A nanobody against a Clostridium DUF4393 protein

The starting design was a 117-residue nanobody that took up no well-defined position on its target, a DUF4393 domain-containing protein from Clostridium. All structures here, and all gains or losses in binding, were computed rather than measured.

Target sequence, possibly one domain of the protein: MCNGIDQLAGAVGKFLEVVPDLYDDTLKPAAKESGKALSRIPRIINAALAPLDIWILNKEYNIEETKKLLAKKLENVEPEKIVPPEPYVAVPALQAISYSMNSEELRNMYANLLANSMNSDLKDSVHPSFVEIIKQLSPFDATLLNLLSTNKDLSFPIIKIRYTLSESNSEGVDYKKHIVDPSLGITLDNTDKYAISIDNLIRLHLIEVSYEKRLVDTSKYANIETSNIVQIIKSSVKSPHYTYFKIMQGLLNISPLGNSFIENCVV

Starting design: EVQLVESGGGLVQPGGSLRLSCVGSGRTFDNYLVGWYRQAPGQEPEFLARILLTILTQYADSVKGRFTISRDLAKSTVYLQMDYLKPEDTAVYYCNAENGRLGINAWGQGTQVTVSS

Folding the sequences together gives this model.
């Protein structure tokens, strides 16, 4: 029996005594069916993270909260597949979890990334750039990307609103862009927040938006075009020079990088 | 597999309040889109509210301002706070968790809410 394993078991036991609600919420459901195997997960996580002590020993990381998150993310991974992560992924992720603190949305992404880097089946698919991408997401950006990832479709209808000189003369101004289906939670009050978030996701290359392409099934734009957002804008916003209200149909896709990021950081 | 357990239903007087809970299991429950629905006898199911993570919330017009959906990711629990309850709110309330990319569409067993004097 290895001395390090005995010490890890002791530390996990003390942690569970201090925070019983965490055990109930994080570990208890699986313990009912796999008690012995599940009780080993915290010890295995401690052992897998131990090689990182050199990089993290003199820093105030919230390592115990991180271990709780990892136990949850790794609960269905076979114990022998839980391996030490590469330091160039793990150290930035541990720091970001401790540092990002008050955003459950971002911490969840870092925890997924760290957990997947500790899974021998997935470890090689974890791109080092993903930590830097997460650092550039707001909690709302993370939530919007997650929402897109819950849909079976890979392509989404999106529109922008222009005011032009006429139907045939396209000289004009863009008024609102990146208006998505209301089923994605957009309302008149938050259109600017959605537009900024979509622009950031485009900048990070997680999604692609084009107003030169559209979905073949144009009926998918009906929910957007008949929405209160569009109808109120059409009835209440006027331009003195550009009087023709024009809807430009577009296409939002999750990019290949976006799909890889979702697989490693979101799901 | 995702399992959902609702709780918090019961009998309440008009104008009263209840808080429903939906506890989920499974590795990825915290990333699912979770919603509350209700069904009165002989009626079609009615969407009430849904939440993704802790930020993105949507409400049916019929309950906006009276019902509040929230989520505790640490406890894998979604709540529906129901205020100013009316007799027409009487129904079985269901929790739903979905992720279309993963092919997940799970329902709880339901919890009865009865609003009567």
């Amino acid at each position: 029996m290895c001395n390090g394993i005995d010490q890890l078991a002791g530390a996990v036991g003390k942690f569970l005594e201090v925070v019983p609600d965490l055990y109930d919420d994080t570990l208890k459901p699986a313990a009912k069916e796999s008690g012995k195997a599940l009780s080993r997960i915290p010890r295995i996580i401690n052992a897998a993270l131990a090689p990182l002590d050199i990089w993290i020993l003199n820093k105030e990381y919230n390592i115990e909260e991180t271990k709780k998150l990892l136990a949850k993310k790794l609960e269905n991974v076979e114990p022998e597949k839980i391996v030490p992560p590469e330091p160039y992924v793990a150290v930035p992720a541990l720091q970001a979890i401790s540092y990002s603190m008050n955003s459950e949305e971002l911490r969840n992404m870092y925890a997924n990334l760290l957990a997947n880097s500790m899974n021998s089946d997935l470890k090689d698919s974890v791109h080092p750039s993903f930590v830097e991408i997460i650092k550039q997401l707001s909690p709302f950006d993370a939530t919007l990307l997650n929402l897109l990832s819950t849909n079976k479709d890979l392509s989404f209808p999106i529109i922008k609103i222009r005011y032009t000189l006429s139907e045939s003369n396209s000289e004009g101004v863009d008024y609102k862009k990146h208006i998505v289906d209301p089923s994605l939670g957009i309302t008149l009050d938050n259109t600017d927040k959605y537009a900024i978030s979509i622009d950031n996701l485009i900048r990070l290359h997680l999604i692609e938006v084009s107003y030169e392409k559209r979905l073949v099934d144009t009926s998918k734009y009906a929910n957007i075009e008949t929405s209160n957002i569009v109808q109120i804008i059409k009835s209440s916003v006027k331009s003195p020079h550009y009087t023709y209200f024009k809807i430009m149909q577009g296409l939002l896709n999750i990019s290949p990088l976006g799909n890889s990021f979702i697989e490693n950081c979101v799901v | 597999e995702v399992q959902l357990v609702e709780s918090g239903g019961g009998l309440v007087q008009p104008g009263g309040s209840l808080r429903l809970s939906c506890v989920g299991s499974g590795r990825t429950f915290d990333n699912y889109l979770v919603g509350w629905y209700r069904q009165a006898p002989g009626q079609e199911p009615e969407f009430l509210a849904r939440i993704l993570l802790t930020i993105l919330t949507q409400y049916a017009d019929s309950v906006k301002g009276r019902f509040t959906i929230s989520r505790d990711l640490a406890k894998s629990t979604v709540y529906l706070q129901m205020d100013y309850l009316k007799p027409e709110d009487t129904a079985v309330y269901y929790c739903n968790a979905e992720n279309g990319r993963l092919g997940i569409n799970a329902w709880g067993q339901g919890t009865q809410v009865t609003v009567s004097s």

Residues are numbered sequentially along each chain, not by an antibody scheme. Each variant was built on the best design so far, called the parent sequence, and compared with it.

With N99Q, the binder was predicted to grip the target better. It now settled into a definite pose, with Gln99 in CDR3 resting against the target's helical Thr150. Glutamine keeps asparagine's amide but reaches one carbon further, which may have helped, although there was no reliable earlier pose to compare. This variant became the parent sequence.

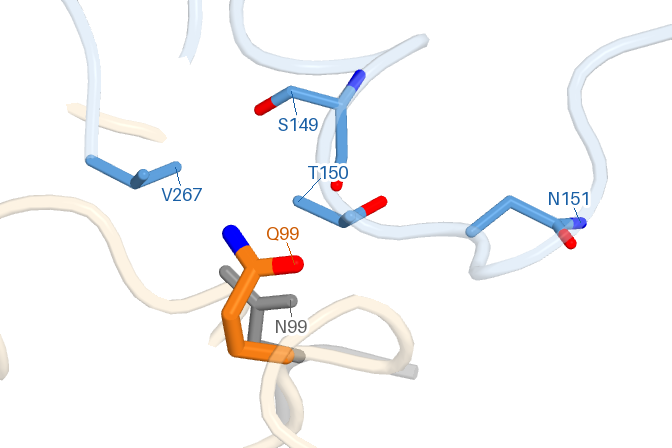
N99Q near the target's Ser149, Thr150, Asn151 and Val267, with the old side chain in gray, the new one in orange and target residues in blue. The close-ups each come from a single predicted structure, whose polar contacts are dashed; the text goes by what most predictions agree on, which may be fewer bonds.

Once G26N, R50A and R101K were introduced, the predicted interaction weakened sharply and the pose became uncertain. Gly26 in CDR1 had only grazed the target, but Arg50 in CDR2 had hydrogen-bonded to the backbone of the target's Ser183. Arg101 in CDR3 had lain against the target's Ser149 and Ile262 and bonded to Asn259. Alanine has no side-chain donor and lysine lacks arginine's broad guanidinium group, so either could have mattered. The edits were discarded.

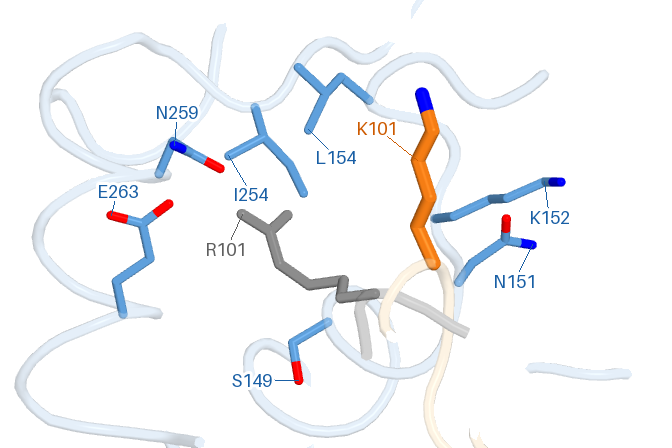
R101K, laid onto the parent's pose, near the target's Ser149, Asn151, Lys152, Leu154, Ile254, Asn259 and Glu263.

With Q99L in place, the modelled binder appeared to fall far short of the parent sequence. The packing against the target's Thr150 gave way to an unsettled pose. Leucine is branched and nonpolar, and may have suited this polar helix end poorly. Gln99 stayed.

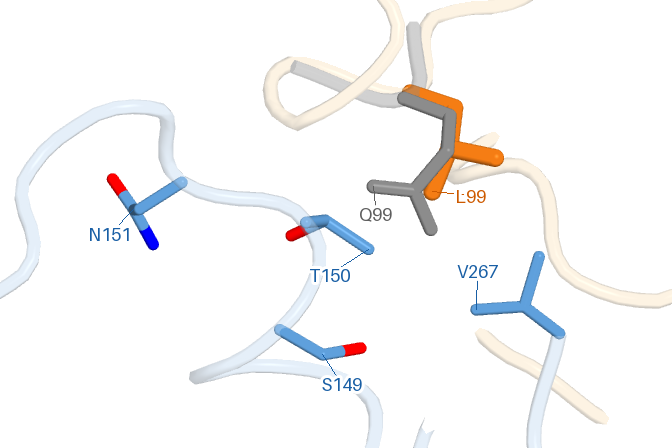
Q99L near the target's Ser149, Thr150, Asn151 and Val267.

With N31L, R50K and G100T, the binder was predicted to grip much worse, and it had no dependable placement. All three original residues had made hydrogen bonds to the target: Asn31 in CDR1 to Asn108 and the Val266 backbone, Arg50 to the Ser183 backbone, and Gly100 in CDR3, backbone to backbone, to Thr150. The loss could not be assigned to any one edit, and none was kept.

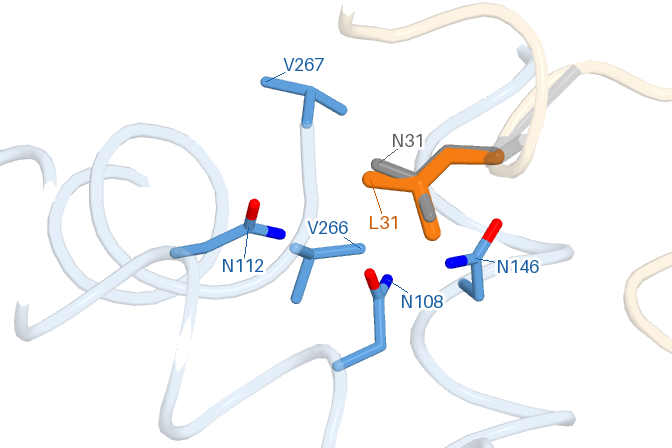
N31L, laid onto the parent's pose, near the target's Asn108, Asn112, Asn146, Val266 and Val267.

Once N31L was introduced alone, the computed interaction weakened, and the pose again became unreliable. Leucine is close to asparagine in size but cannot replace its side-chain hydrogen bonds, which suggests that this spot beside the target's C-terminus needed a polar group. Asn31 was retained.

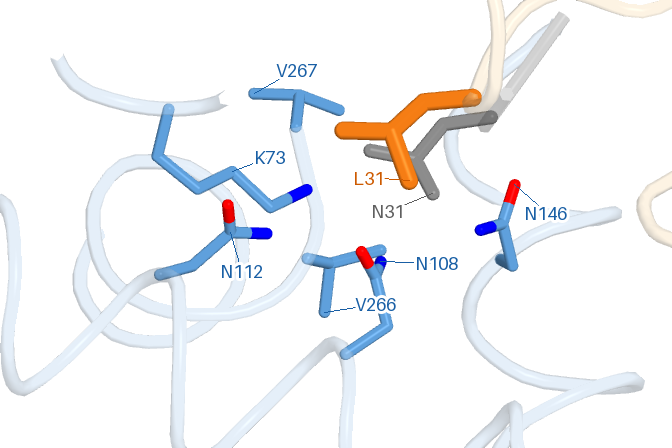
N31L near the target's Lys73, Asn108, Asn112, Asn146, Val266 and Val267.

With L52T in place, the modelled binder appeared to outbind the parent sequence by a wide margin. Thr52 in CDR2 met the same target helix residues as leucine had: Thr143, Asn146 and Leu147. The differences lay in CDR1, where Leu33 gained contact with the target's Thr150. Asn31 gave up its bond to the target's Asn108, but formed one from its backbone to Asn146 and packed against Val267. The smaller side chain may have let both loops seat more closely on the helix. L52T was carried forward.

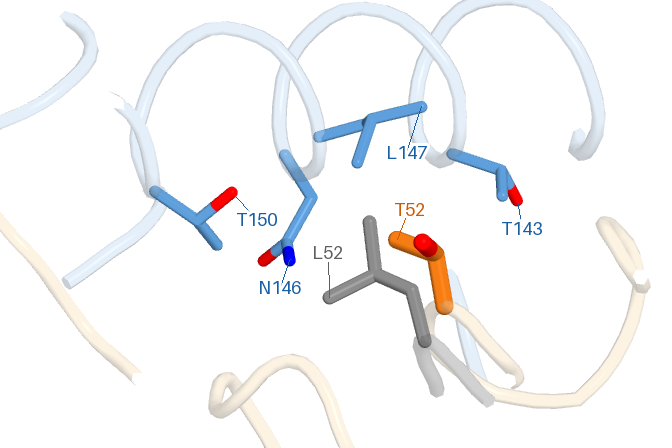
L52T near the target's Thr143, Asn146, Leu147 and Thr150.

With Y32L, Q99N and G100K, the binder was predicted to grip better. Position 32 in CDR1 had no lasting target contact before or after. The restored Asn99 touched the target's Thr150 as glutamine had, and Lys100 kept glycine's backbone bond to it. Nearby, Arg101 gained hydrogen bonds to the backbone of the target's Asn151 and Asp153 while leaving Ile262, and Leu33 lost contact with Thr150. A repositioned CDR3 may explain the gain, though no single edit can be credited. All three were kept, so glutamine at 99 was not essential in this background.

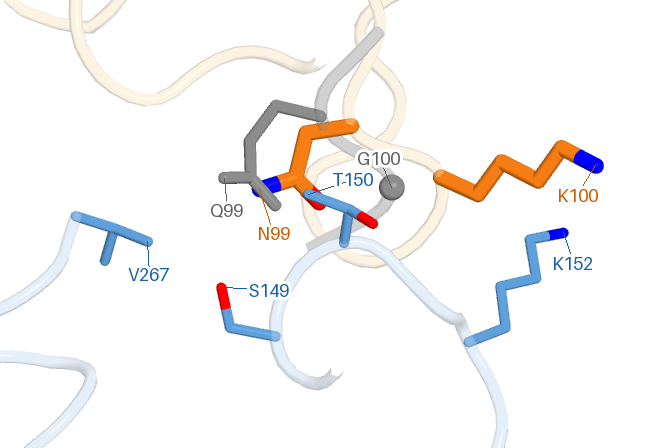
Q99N and G100K near the target's Ser149, Thr150, Lys152 and Val267.

Once R27D was introduced, the predicted interaction weakened greatly. Arg27 in CDR1 had lain along the target's Lys73 and hydrogen-bonded to its backbone and to Asn116. Asp27 merely brushed the target's Lys72, Lys73 and Asn76. Further away, the binder's Thr54 lost its backbone bond and packing with the target's Glu105, and its framework Leu73 lost a backbone bond to Glu104. An acid might seem well matched to two lysines, but arginine's reach and hydrogen-bond donors apparently mattered more. Arg27 stayed.

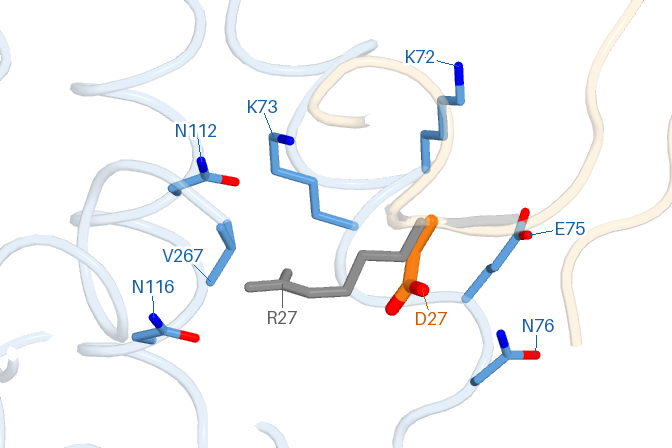
R27D near the target's Lys72, Lys73, Glu75, Asn76, Asn112, Asn116 and Val267.

With R27N, N99D and R101I in place, the modelled binder appeared to underperform the parent sequence badly and found no consistent pose. Asn27 was probably too short for arginine's contacts, and Asp99 brought a charge to the position beside the target's Thr150. Isoleucine could not reproduce Arg101's side-chain bonds to the target's Asn259 and the backbone of Leu148, Ser149, Asn151 and Asp153. Any of these may have contributed, and all were dropped.

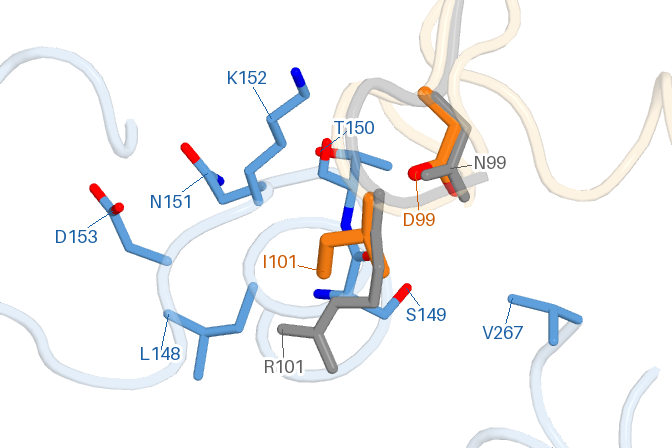
R101I and N99D, laid onto the parent's pose, near the target's Leu148 through Asp153 and Val267.

With I55L, the binder was predicted to grip far worse and no longer held a clear position. Ile55 in CDR2 had nestled against the target's Glu105, Pro139, Phe140 and Thr143. Leucine has the same size and similar hydrophobicity but branches one carbon further out, so this patch probably depended on side-chain shape. Isoleucine was retained.

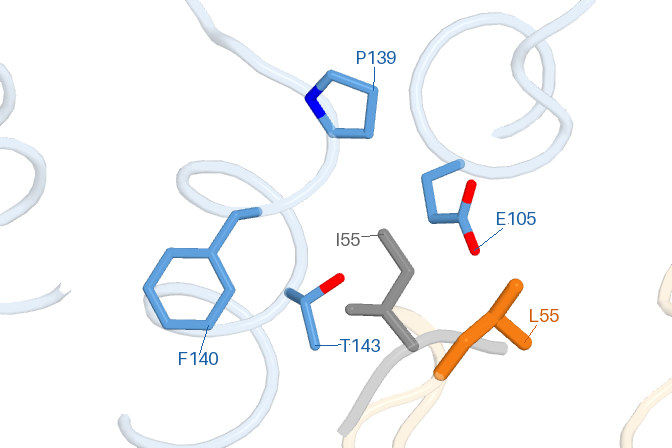
I55L, laid onto the parent's pose, near the target's Glu105, Pro139, Phe140 and Thr143.

Once L33N, I55N and N99L were introduced, the computed interaction weakened severely, leaving the placement in doubt. Polar amides replaced Leu33, which had touched the target's Leu147, and Ile55, which had covered its Pro139 and Phe140. Position 99 made the opposite switch beside the target's Thr150. Poorly matched polarity is a plausible cause, and single edits at 55 and 99 had already been costly, but the effects could not be separated. None was kept.

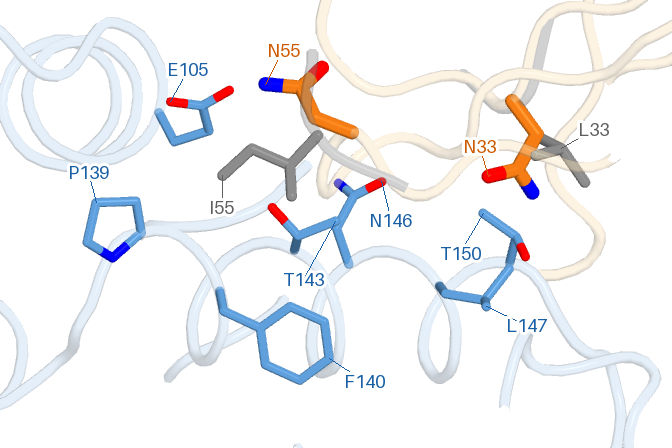
I55N and L33N, laid onto the parent's pose, near the target's Glu105, Pro139, Phe140, Thr143, Asn146, Leu147 and Thr150.

With L53K, N99Y and R101H in place, the modelled binder appeared much weaker than the parent sequence and lacked a settled pose. Leu53 in CDR2 had packed against the target's Glu105, Thr143 and Asn146. Lysine could in principle pair with that glutamate, but no benefit was evident alongside a bulky Tyr99 and a His101 probably too short for arginine's network. The parent sequence stood.

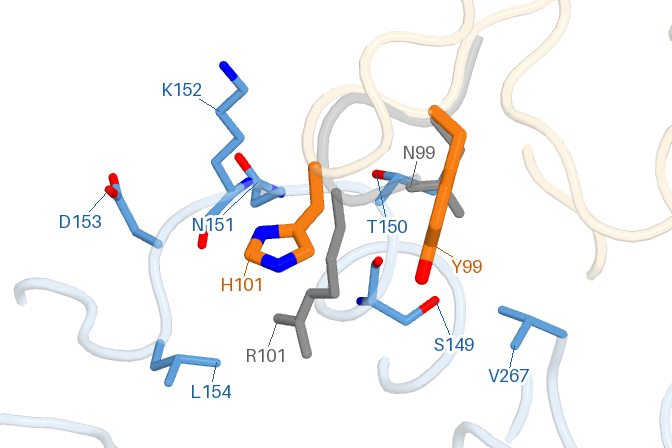
R101H and N99Y, laid onto the parent's pose, near the target's Ser149 through Leu154 and Val267.

With R27F, T54V and L56M, the binder was predicted to grip much worse, and its position was unresolved. Phenylalanine removed Arg27's donors to the target's Lys73 and Asn116. Valine kept the shape of Thr54 in CDR2 but lacked the hydroxyl that had bonded to the target's Glu105. Leu56 had only skimmed the surface, making the two lost polar groups the likelier causes. The edits were discarded.

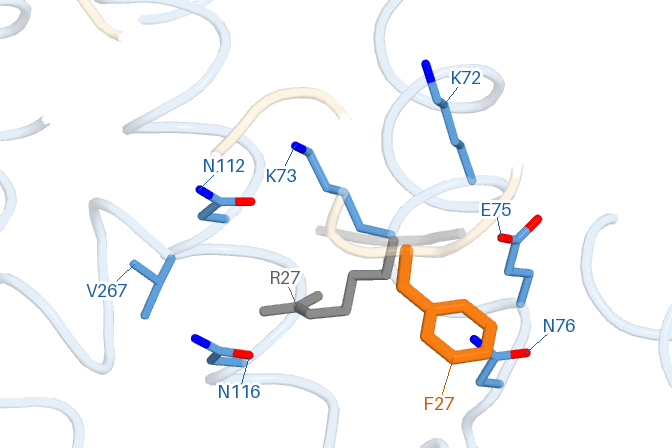
R27F, laid onto the parent's pose, near the target's Lys72, Lys73, Glu75, Asn76, Asn112, Asn116 and Val267.

Once T52W was introduced, the predicted interaction weakened. Trp52 still touched the target's Leu147 and added a hydrogen bond to Thr150, but lost Thr143 and Asn146. The binder's Gln58 and Asn99 gained bonds to the target's backbone at Pro182 and Ser149, respectively, and Leu33 shifted from the target's Leu147 to Thr150. However, Thr54 lost its backbone bond to the target's Glu105, and Arg101 its bond to Asn151. The large ring probably displaced the binder, consistent with threonine having also beaten the bulkier leucine. Thr52 stayed.

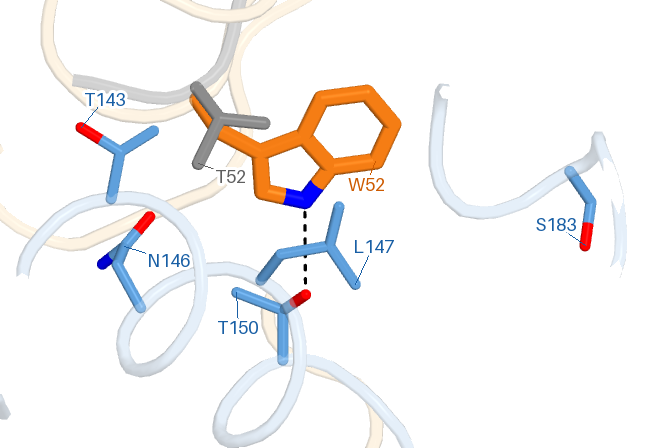
T52W near the target's Thr143, Asn146, Leu147, Thr150 and Ser183.

The best design overall differed from the start by Y32L, L52T and G100K. It had a well-defined modelled interface and was predicted to bind far better than the starting design.

Final design: EVQLVESGGGLVQPGGSLRLSCVGSGRTFDNLLVGWYRQAPGQEPEFLARITLTILTQYADSVKGRFTISRDLAKSTVYLQMDYLKPEDTAVYYCNAENKRLGINAWGQGTQVTVSS

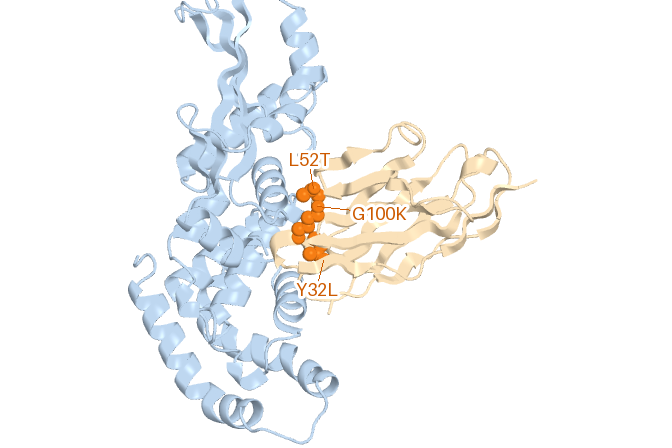
The whole final complex, with the target in pale blue, the binder in pale orange and side chains that differ from the start as orange spheres.

The predictions favored a close fit along the target's helix from Pro139 to Thr150. On the binder, that meant a small threonine at 52, isoleucine at 55 against the target's Pro139 and Phe140, and an amide side chain at 99 beside its Thr150. Leu33 and Leu53 added packing, and Thr54 offered a hydroxyl to the target's Glu105, though these three were never edited alone.

Around that core, the predictions favored polar anchors: the long Arg27 reaching the target's Lys73 and Asn116, Asn31 bonding to its Val266 backbone, and Arg101, also edited only in combination, bonding to Asn259 and the backbone between Leu148 and Asp153. A salt bridge from the binder's Asp30 to the target's Lys72 went untested, as did the close approach of like charges between framework Asp72 and the target's Glu104. The clearest things to avoid were bulk at 52, a short acid at 27, and leucine at 31, 55 or 99.